Engineer: The target is a Campylobacter colicin immunity domain-containing protein: MMILLNTINGSSFVIYNNFLTLMKDFANDKIDASTYQTQFFKLLHKNDGFFNNYYDVMQSLFYDVEEYCPIKELRNAGEIDEIALKNSTINTLNQIKP

The starting antibody Fv, numbered sequentially along each chain, is: VH: EVQLQQSGAELVKPGASVKLSCKASGYTSTFYLMHWVKQRPGRGLEWIGRIDTFFVRAKYNLKFKSKATLTVDKPSSTAYMQLSSLTSEDSAVYYCARSDGDDSGALEYWGQGTTLTVSS VL: QAVVTQESALTTSPGETVTLTCRSSTGAVSTSFYFNWVQEKPRHLFTGLIGGNTNRFPGVPARFSGSLIGNKAALTITGAQTEDEAIYFCALHISQRTVFGGGTKLTVL

The predicted pose of the binder on its target:
Amino acid sequence: MMILLNTINGSSFVIYNNFLTLMKDFANDKIDASTYQTQFFKLLHKNDGFFNNYYDVMQSLFYDVEEYCPIKELRNAGEIDEIALKNSTINTLNQIKP
Amino acid sequence: EVQLQQSGAELVKPGASVKLSCKASGYTSTFYLMHWVKQRPGRGLEWIGRIDTFFVRAKYNLKFKSKATLTVDKPSSTAYMQLSSLTSEDSAVYYCARSDGDDSGALEYWGQGTTLTVSS
Amino acid sequence: QAVVTQESALTTSPGETVTLTCRSSTGAVSTSFYFNWVQEKPRHLFTGLIGGNTNRFPGVPARFSGSLIGNKAALTITGAQTEDEAIYFCALHISQRTVFGGGTKLTVL
């Protein structure tokens, strides 16, 4: 695991190199859901072969990452809060065996 | 250099459907987001929705959910928007815009626009 | 539904610093909100300027900068030029949805 943490004004300066580390850190409350969502998309864009190895499970997780809405008053039907996203992430980790 | 080339102007009848296209060229990633935007004179910009190019999953502005359908053809790097049950309210210029990198909703690259005229 | 508000028009002069603002009805900005800035020039020429609140895209002149000031997003043009006369849209991105502001017409005299 390699995490380079650069913090200014609350931007997404946490850098992740693999999905497993990102998921574990979110599940363990080391990062918030907004950071998790942003970094999830960054890993997808960087072309991570991990995603291809666990395609169906990671696709289902991606849908939940997409549906995260941090503000209750803006949440449409089907959108989820941080608790639901974390539960989805933990369930995905349980399906991915070391 | 990413470029987005949109299909040509369309003149269609009320009640018909139309399918607009947006072809990406230049640097290509397996995952990026294509957004669709509506512009009518004096009415600013309206976000219609966006679709990712990897899972081909769309998310829509609720206003457009029954009007627009977004798809992607991965081999040709072409995104599509179908507009159904056309009315004069659908007459507008439609843009595609592409987001790369993290999903901050960045609208870095824009197509040239497609003019749709719905006329009886 | 969030509402994004911009000044309808601003006037500046070549060489001056001008700041355009963008406010969301949802209140203070944070890591949960991403403001983006787009320039529209005549004949529907749209160009992305700023993404993720502060990130200037490659090829965008260094005089353009994005920031968060209090409860607003801001686009600052330091040393405005006559070619900067355009309409500037702010776009709020949250939960994979985007809401545009009404646009600011910048006149450079």

What is the site like?

Analyst: The target's helices offer aromatic F41, H45, Y55, F62 and Y63 beside acidic E66 and E67, while a loop presents C69, P70 and I71. Every structure and binding effect here is predicted, not measured.

Engineer: The first step pairs heavy-chain F55T with light-chain S95R. In CDR-H2, F55 touches target F51, Y55, Q59 and F62; in CDR-L3, S95 touches target C69 and hydrogen-bonds to E79 and the Y68 backbone. What happens?

Analyst: Computed binding goes down. The pose shifts, threonine keeps only target F62, and arginine moves to Q37 and F41. Both original contact sets suffer, so either substitution could be responsible.

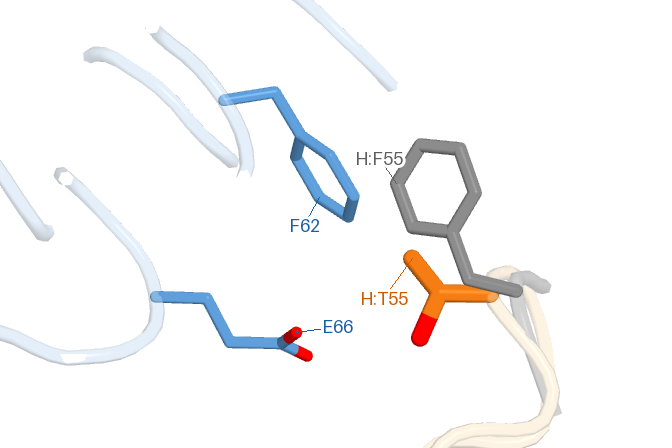
Heavy-chain F55T by target F62 and E66, the old binder overlaid on the new pose, with old side chains gray, new ones orange and target residues blue. Each close-up shows one of several predicted models, with close polar atoms joined by dashes; the text follows the consensus of the predictions, so the two can differ.

Engineer: What about light-chain S95L with heavy-chain S29T, where CDR-H1's serine hydrogen-bonds to target H45?

Analyst: Computed binding goes down sharply. Threonine loses steady contact, and leucine meets target C69, P70 and L74 without serine's hydrogen bonds. Greasy contact apparently fails to replace the polar ones.

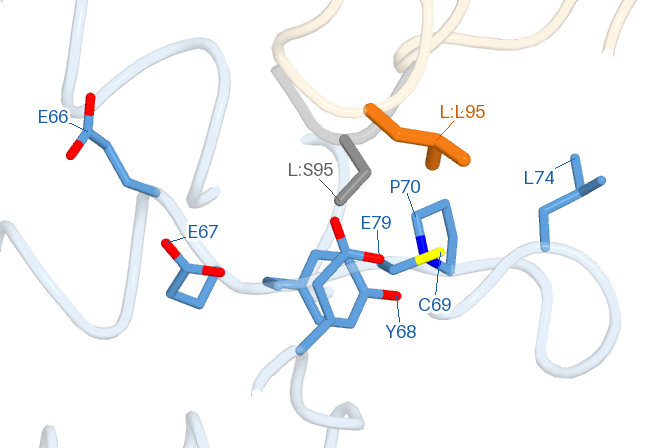
Light-chain S95L near target Y68, C69, P70, L74 and E79.

Engineer: And heavy-chain F31Y with F55I? F31 lies against target F41, L44, H45 and F62.

Analyst: Computed binding holds about level. Tyrosine keeps target H45 and hydrogen-bonds to N47, while isoleucine retains F51 and F62, perhaps preserving enough hydrophobic cover.

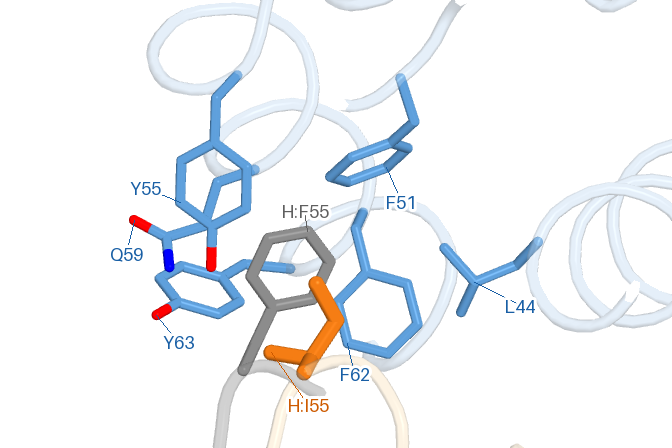
Heavy-chain F55I near target F51, Y55, Q59 and F62.

Engineer: Next come heavy-chain D100P, in CDR-H3 against target H45, and light-chain I94S, against target P70.

Analyst: There is little change in computed binding. Proline only grazes H45 and serine disengages, but light-chain F33 picks up target P70 and L74, possibly compensating.

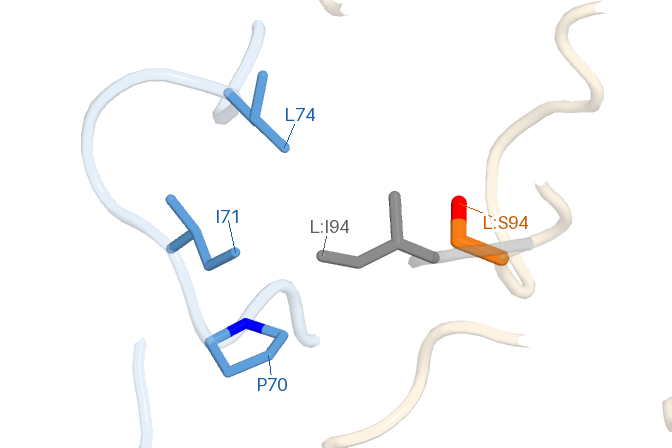
Light-chain I94S near target P70, I71 and L74.

Engineer: Suppose heavy-chain F31Y accompanies light-chain Y34V, whose CDR-L1 tyrosine hydrogen-bonds to target T38.

Analyst: Down goes computed binding. Heavy-chain Y31 keeps most of phenylalanine's contacts, but valine has no lasting partner, making the lost T38 bond a plausible cost.

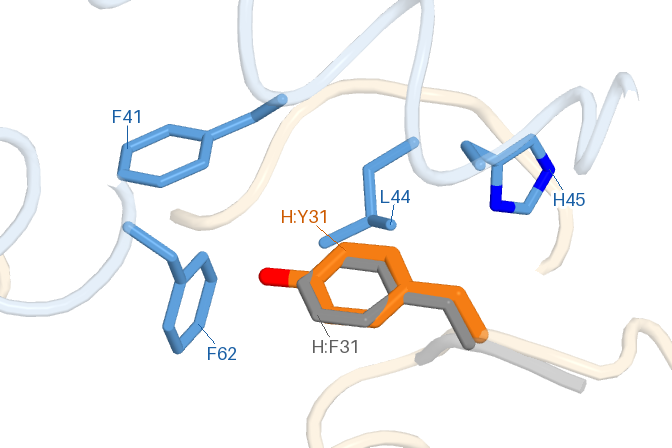
Heavy-chain F31Y near target F41, L44, H45 and F62.

Engineer: How about light-chain Y34I with heavy-chain R57P? R57 forms salt bridges with target E66 and E67 and hydrogen-bonds to the Y63 backbone.

Analyst: Computed binding goes down steeply, and the complex has no reliable placement. Neither replacement can make the old side-chain bonds, and proline may distort CDR-H2.

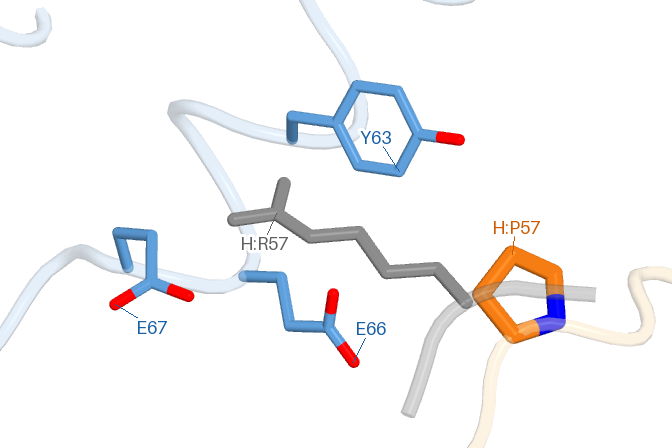
Heavy-chain R57P with target Y63, E66 and E67.

Engineer: And heavy-chain R57E with D103E, where the aspartate touches target F41?

Analyst: Computed binding goes down. Heavy-chain E103 hydrogen-bonds to target T38 and E57 to Q59, but E57 also sits near target E66. Repulsion replacing two salt bridges is a likely cost.

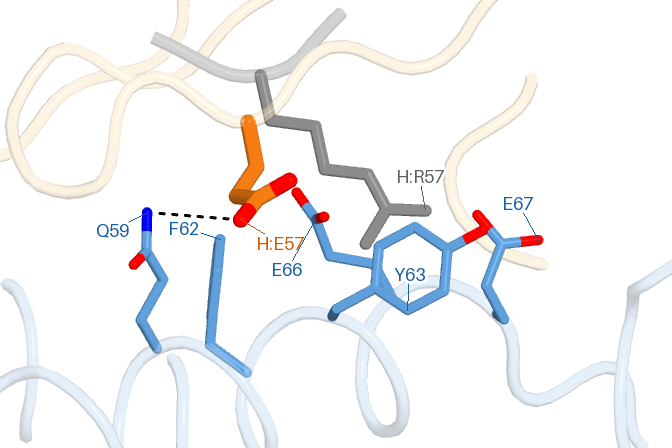
Heavy-chain R57E near target Q59, F62, E66 and E67.

Engineer: Heavy-chain R50 also forms a salt bridge with target E66. What does R50D do alongside heavy-chain F55I?

Analyst: It sends computed binding far down, leaving the pose uncertain. F55I was tolerated in another pairing, so suspicion falls on putting an acid opposite E66.

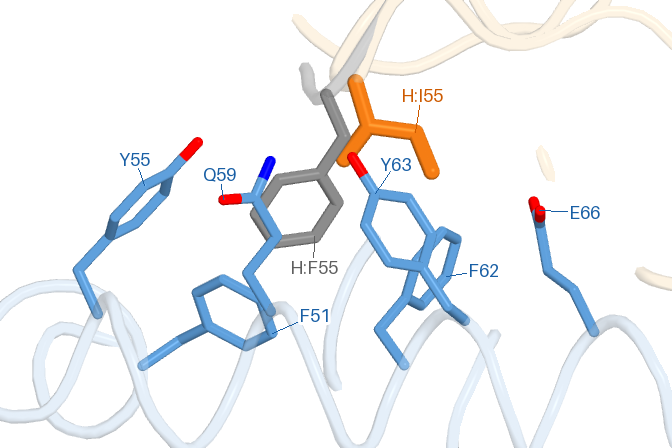
Heavy-chain F55I with target F51, Y55, F62 and E66.

Engineer: Take heavy-chain Y27M, L33V, R50N and D103N together. Y27 skims target H45, and L33, like D103, touches F41.

Analyst: Computed binding goes down heavily. N103 engages target Q37 and F41, but the other three make no steady contact. Losing the E66 salt bridge may matter, though nothing isolates it.

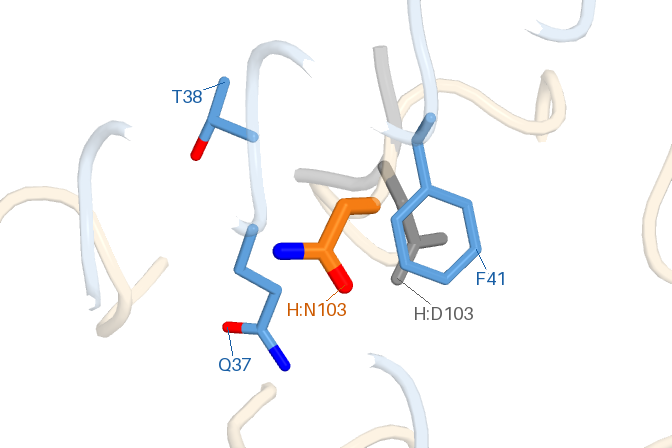
Heavy-chain D103N near target Q37, T38 and F41.

Engineer: What of heavy-chain D52E with R57Y? D52 touches target F62, close to the like charge of E66.

Analyst: Computed binding goes up, and this becomes the running best. Glutamate hydrogen-bonds to target H45; tyrosine lies along Y63 and E66 and hydrogen-bonds to E67. A ring with a hydroxyl plausibly suits this aromatic, acidic surface, although the pair shares the credit.

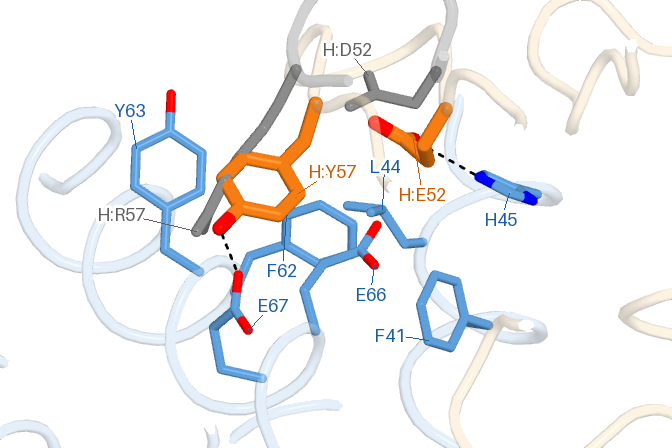
Heavy-chain R57Y and D52E near target H45, F62, Y63, E66 and E67.

Engineer: From there, consider heavy-chain F54M and D102G with light-chain I94E and S95T. F54 touches target L44 and F50, D102 meets K42 and pairs with K46, I94 touches L74, and S95 contacts Y68 and C69.

Analyst: Computed binding goes down a long way. All four replacements merely brush the target, and hydrogen bonds gained elsewhere seemingly cannot cover the loss.

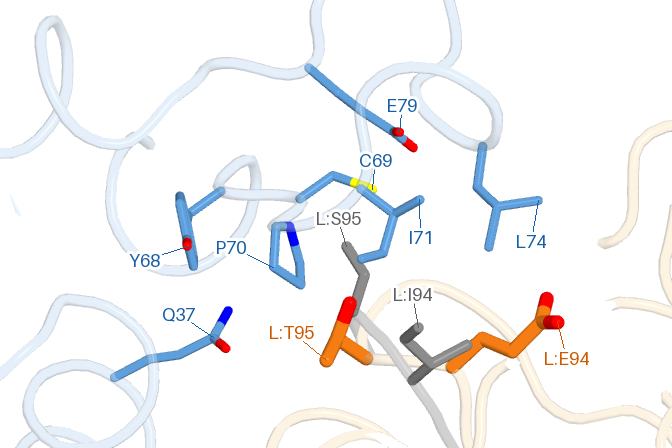
Light-chain S95T and I94E near target Y68, C69, P70 and L74.

Engineer: Now heavy-chain F31L, R50G and Y57K, plus light-chain Y34F. The old residues meet target H45, E66, the Y63/E66/E67 patch and T38, respectively.

Analyst: The step takes computed binding sharply down. Leucine keeps H45 and lysine bridges to both glutamates, but glycine contacts nothing and phenylalanine scarcely reaches T38. Heavy-chain R50 and the light-chain Y34 hydroxyl again look valuable.

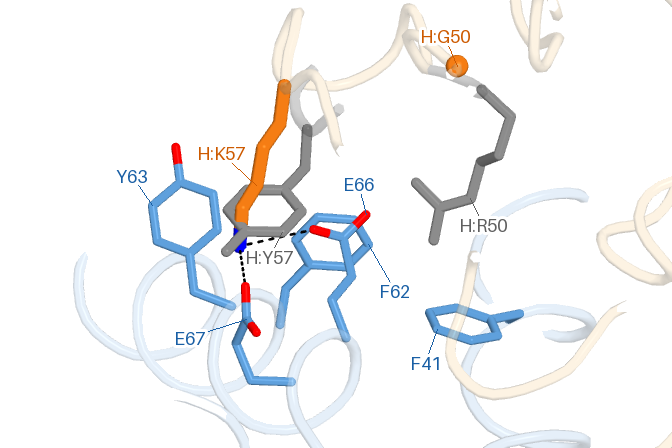
Heavy-chain Y57K and R50G near target Y63, E66 and E67.

Engineer: And heavy-chain F55Y with light-chain S95I? F55 now touches target L44, F50, Y55, M58, Q59 and F62.

Analyst: Computed binding goes far down. Tyrosine keeps most of those contacts and adds backbone hydrogen bonds, so its contacts hardly explain this. Isoleucine touches target C69 and P70 but loses the Y68 bond, and may crowd that loop.

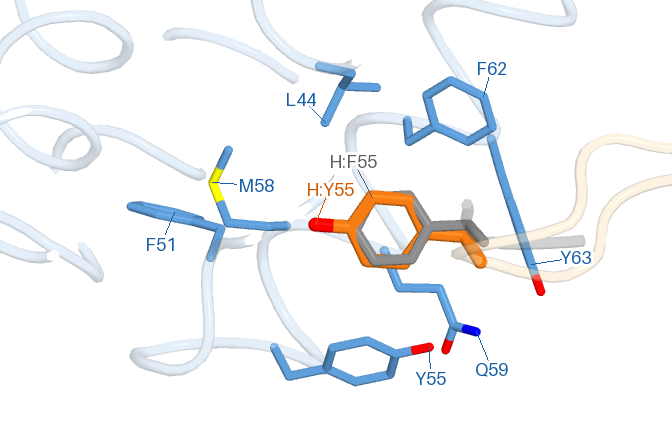
Heavy-chain F55Y near target L44, Y55, M58, Q59 and F62.

Engineer: What about heavy-chain F31Y, at target H45, with light-chain S32A? That serine hydrogen-bonds to target S34 and touches P70.

Analyst: Computed binding stays roughly where it was. The H45 and P70 contacts survive, suggesting the S34 bond is dispensable.

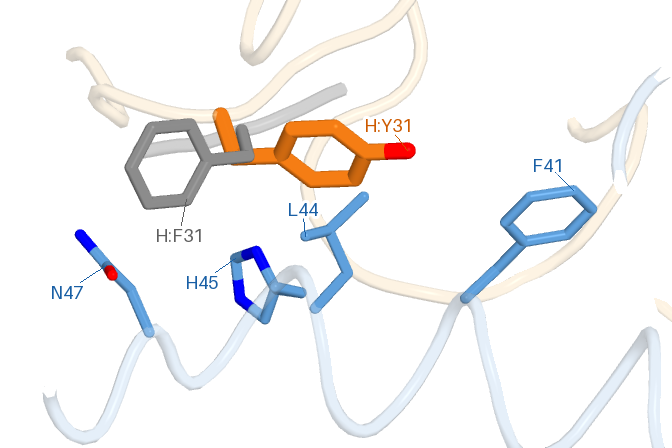
Heavy-chain F31Y near target F41, L44, H45 and N47.

Engineer: And the substitutions heavy-chain F55P and light-chain S32R, at those same contacts?

Analyst: Computed binding goes down markedly. Arginine keeps only target P70, while proline touches F51, Y55, Q59 and F62 but loses L44 and M58. Proline may also strain CDR-H2.

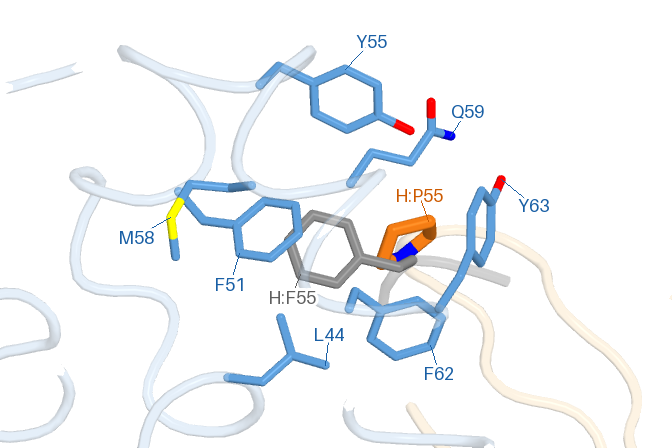
Heavy-chain F55P near target L44, F51, Y55, M58 and F62.

Engineer: Next are heavy-chain E52D and S104D. E52 touches target F62 and hydrogen-bonds to H45; S104 has no steady contact.

Analyst: Up goes computed binding, giving a new running best. D52 keeps F62 and D104 stays unengaged, so their contacts leave the gain unexplained, though heavy-chain F54 gains a backbone hydrogen bond to target Y55. Evidently glutamate at 52 is not essential.

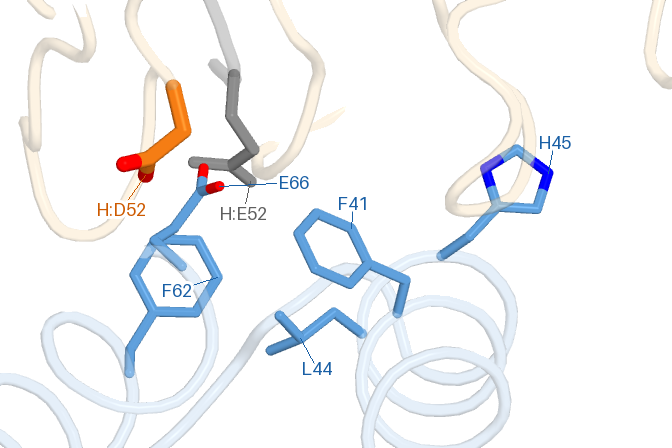
Heavy-chain E52D near target H45, F62 and E66.

Engineer: Consider heavy-chain S29Y, F31Y and Y57R with light-chain Q96L. S29 is now unengaged, F31 covers target F41, L44, H45 and F62, Y57 spans F62, Y63, E66 and E67, and Q96 hydrogen-bonds to Q37 and E66.

Analyst: Computed binding goes down steeply. Heavy-chain Y29 finds no partner, Y31 shifts toward target K46 and D48, and R57 regains its salt bridges. Leucine touches target F41 and E66 but cannot make glutamine's hydrogen bonds, one plausible cost among several.

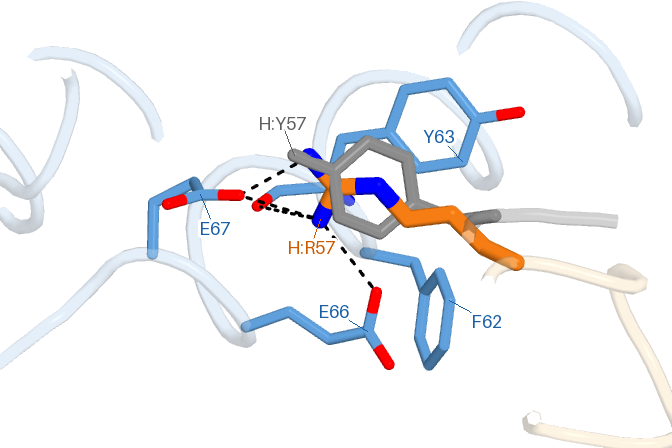
Heavy-chain Y57R near target F62, Y63, E66 and E67.

Engineer: And heavy-chain L33F with light-chain F33M, S95G and Q96S? L33 touches target F41, F33 lacks a steady partner, S95 touches C69, and Q96 bonds to Q37 and E66.

Analyst: Computed binding goes up, making this the running best. Phenylalanine spans target F41, F62 and E66, methionine reaches I71, and glycine only skirts the loop. Serine keeps both hydrogen bonds and adds one to the E66 backbone. Fuller aromatic packing and a slimmer CDR-L3 may both help.

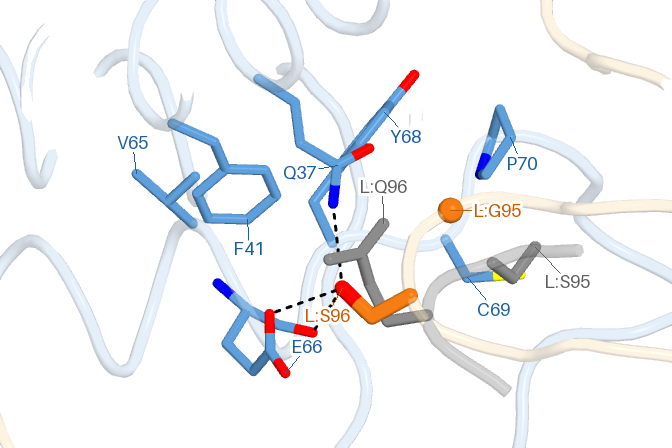
Light-chain Q96S and S95G near target Q37, E66, Y68 and P70.

Engineer: Which design is best overall?

Analyst: That one, with computed binding far above the start and a confidently predicted interface. It carries heavy-chain L33F, R57Y and S104D and light-chain F33M, S95G and Q96S: VH: EVQLQQSGAELVKPGASVKLSCKASGYTSTFYFMHWVKQRPGRGLEWIGRIDTFFVYAKYNLKFKSKATLTVDKPSSTAYMQLSSLTSEDSAVYYCARSDGDDDGALEYWGQGTTLTVSS VL: QAVVTQESALTTSPGETVTLTCRSSTGAVSTSMYFNWVQEKPRHLFTGLIGGNTNRFPGVPARFSGSLIGNKAALTITGAQTEDEAIYFCALHIGSRTVFGGGTKLTVL

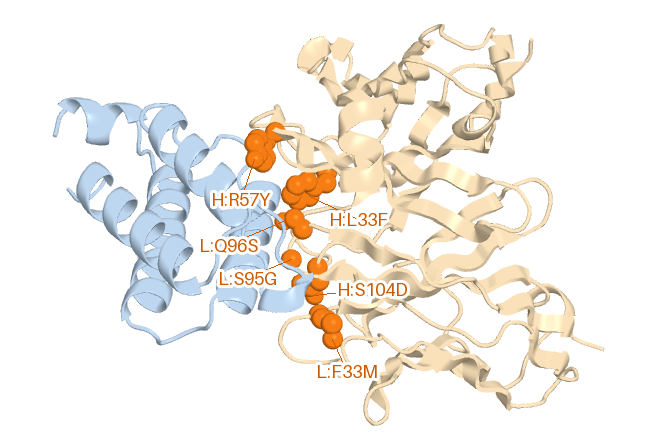
The final complex, target pale blue and binder pale orange, with side chains that differ from the start as orange spheres.

Engineer: So what does this target want?

Analyst: The predictions favor aromatic rings at heavy-chain 31, 33, 54 and 55 over the target's F41, H45, Y55 and F62, though isoleucine at 55 can be tolerated. For the target's E66, E67 and E79, they favor heavy-chain R50 and K59 and light-chain R97, with heavy-chain Y57 bridging aromatic and acidic surface. Elsewhere on the light chain, they favor Y34 at target T38, hydrophobic 33 and 94 by the P70 loop, glycine or serine at 95, and a hydrogen-bonding residue at 96.

They disfavor losing heavy-chain R50 or light-chain Y34, acids at heavy-chain 50 or 57, proline at heavy-chain 55 or 57, and anything larger than serine at light-chain 95. Every step combines substitutions, so each preference remains an inference.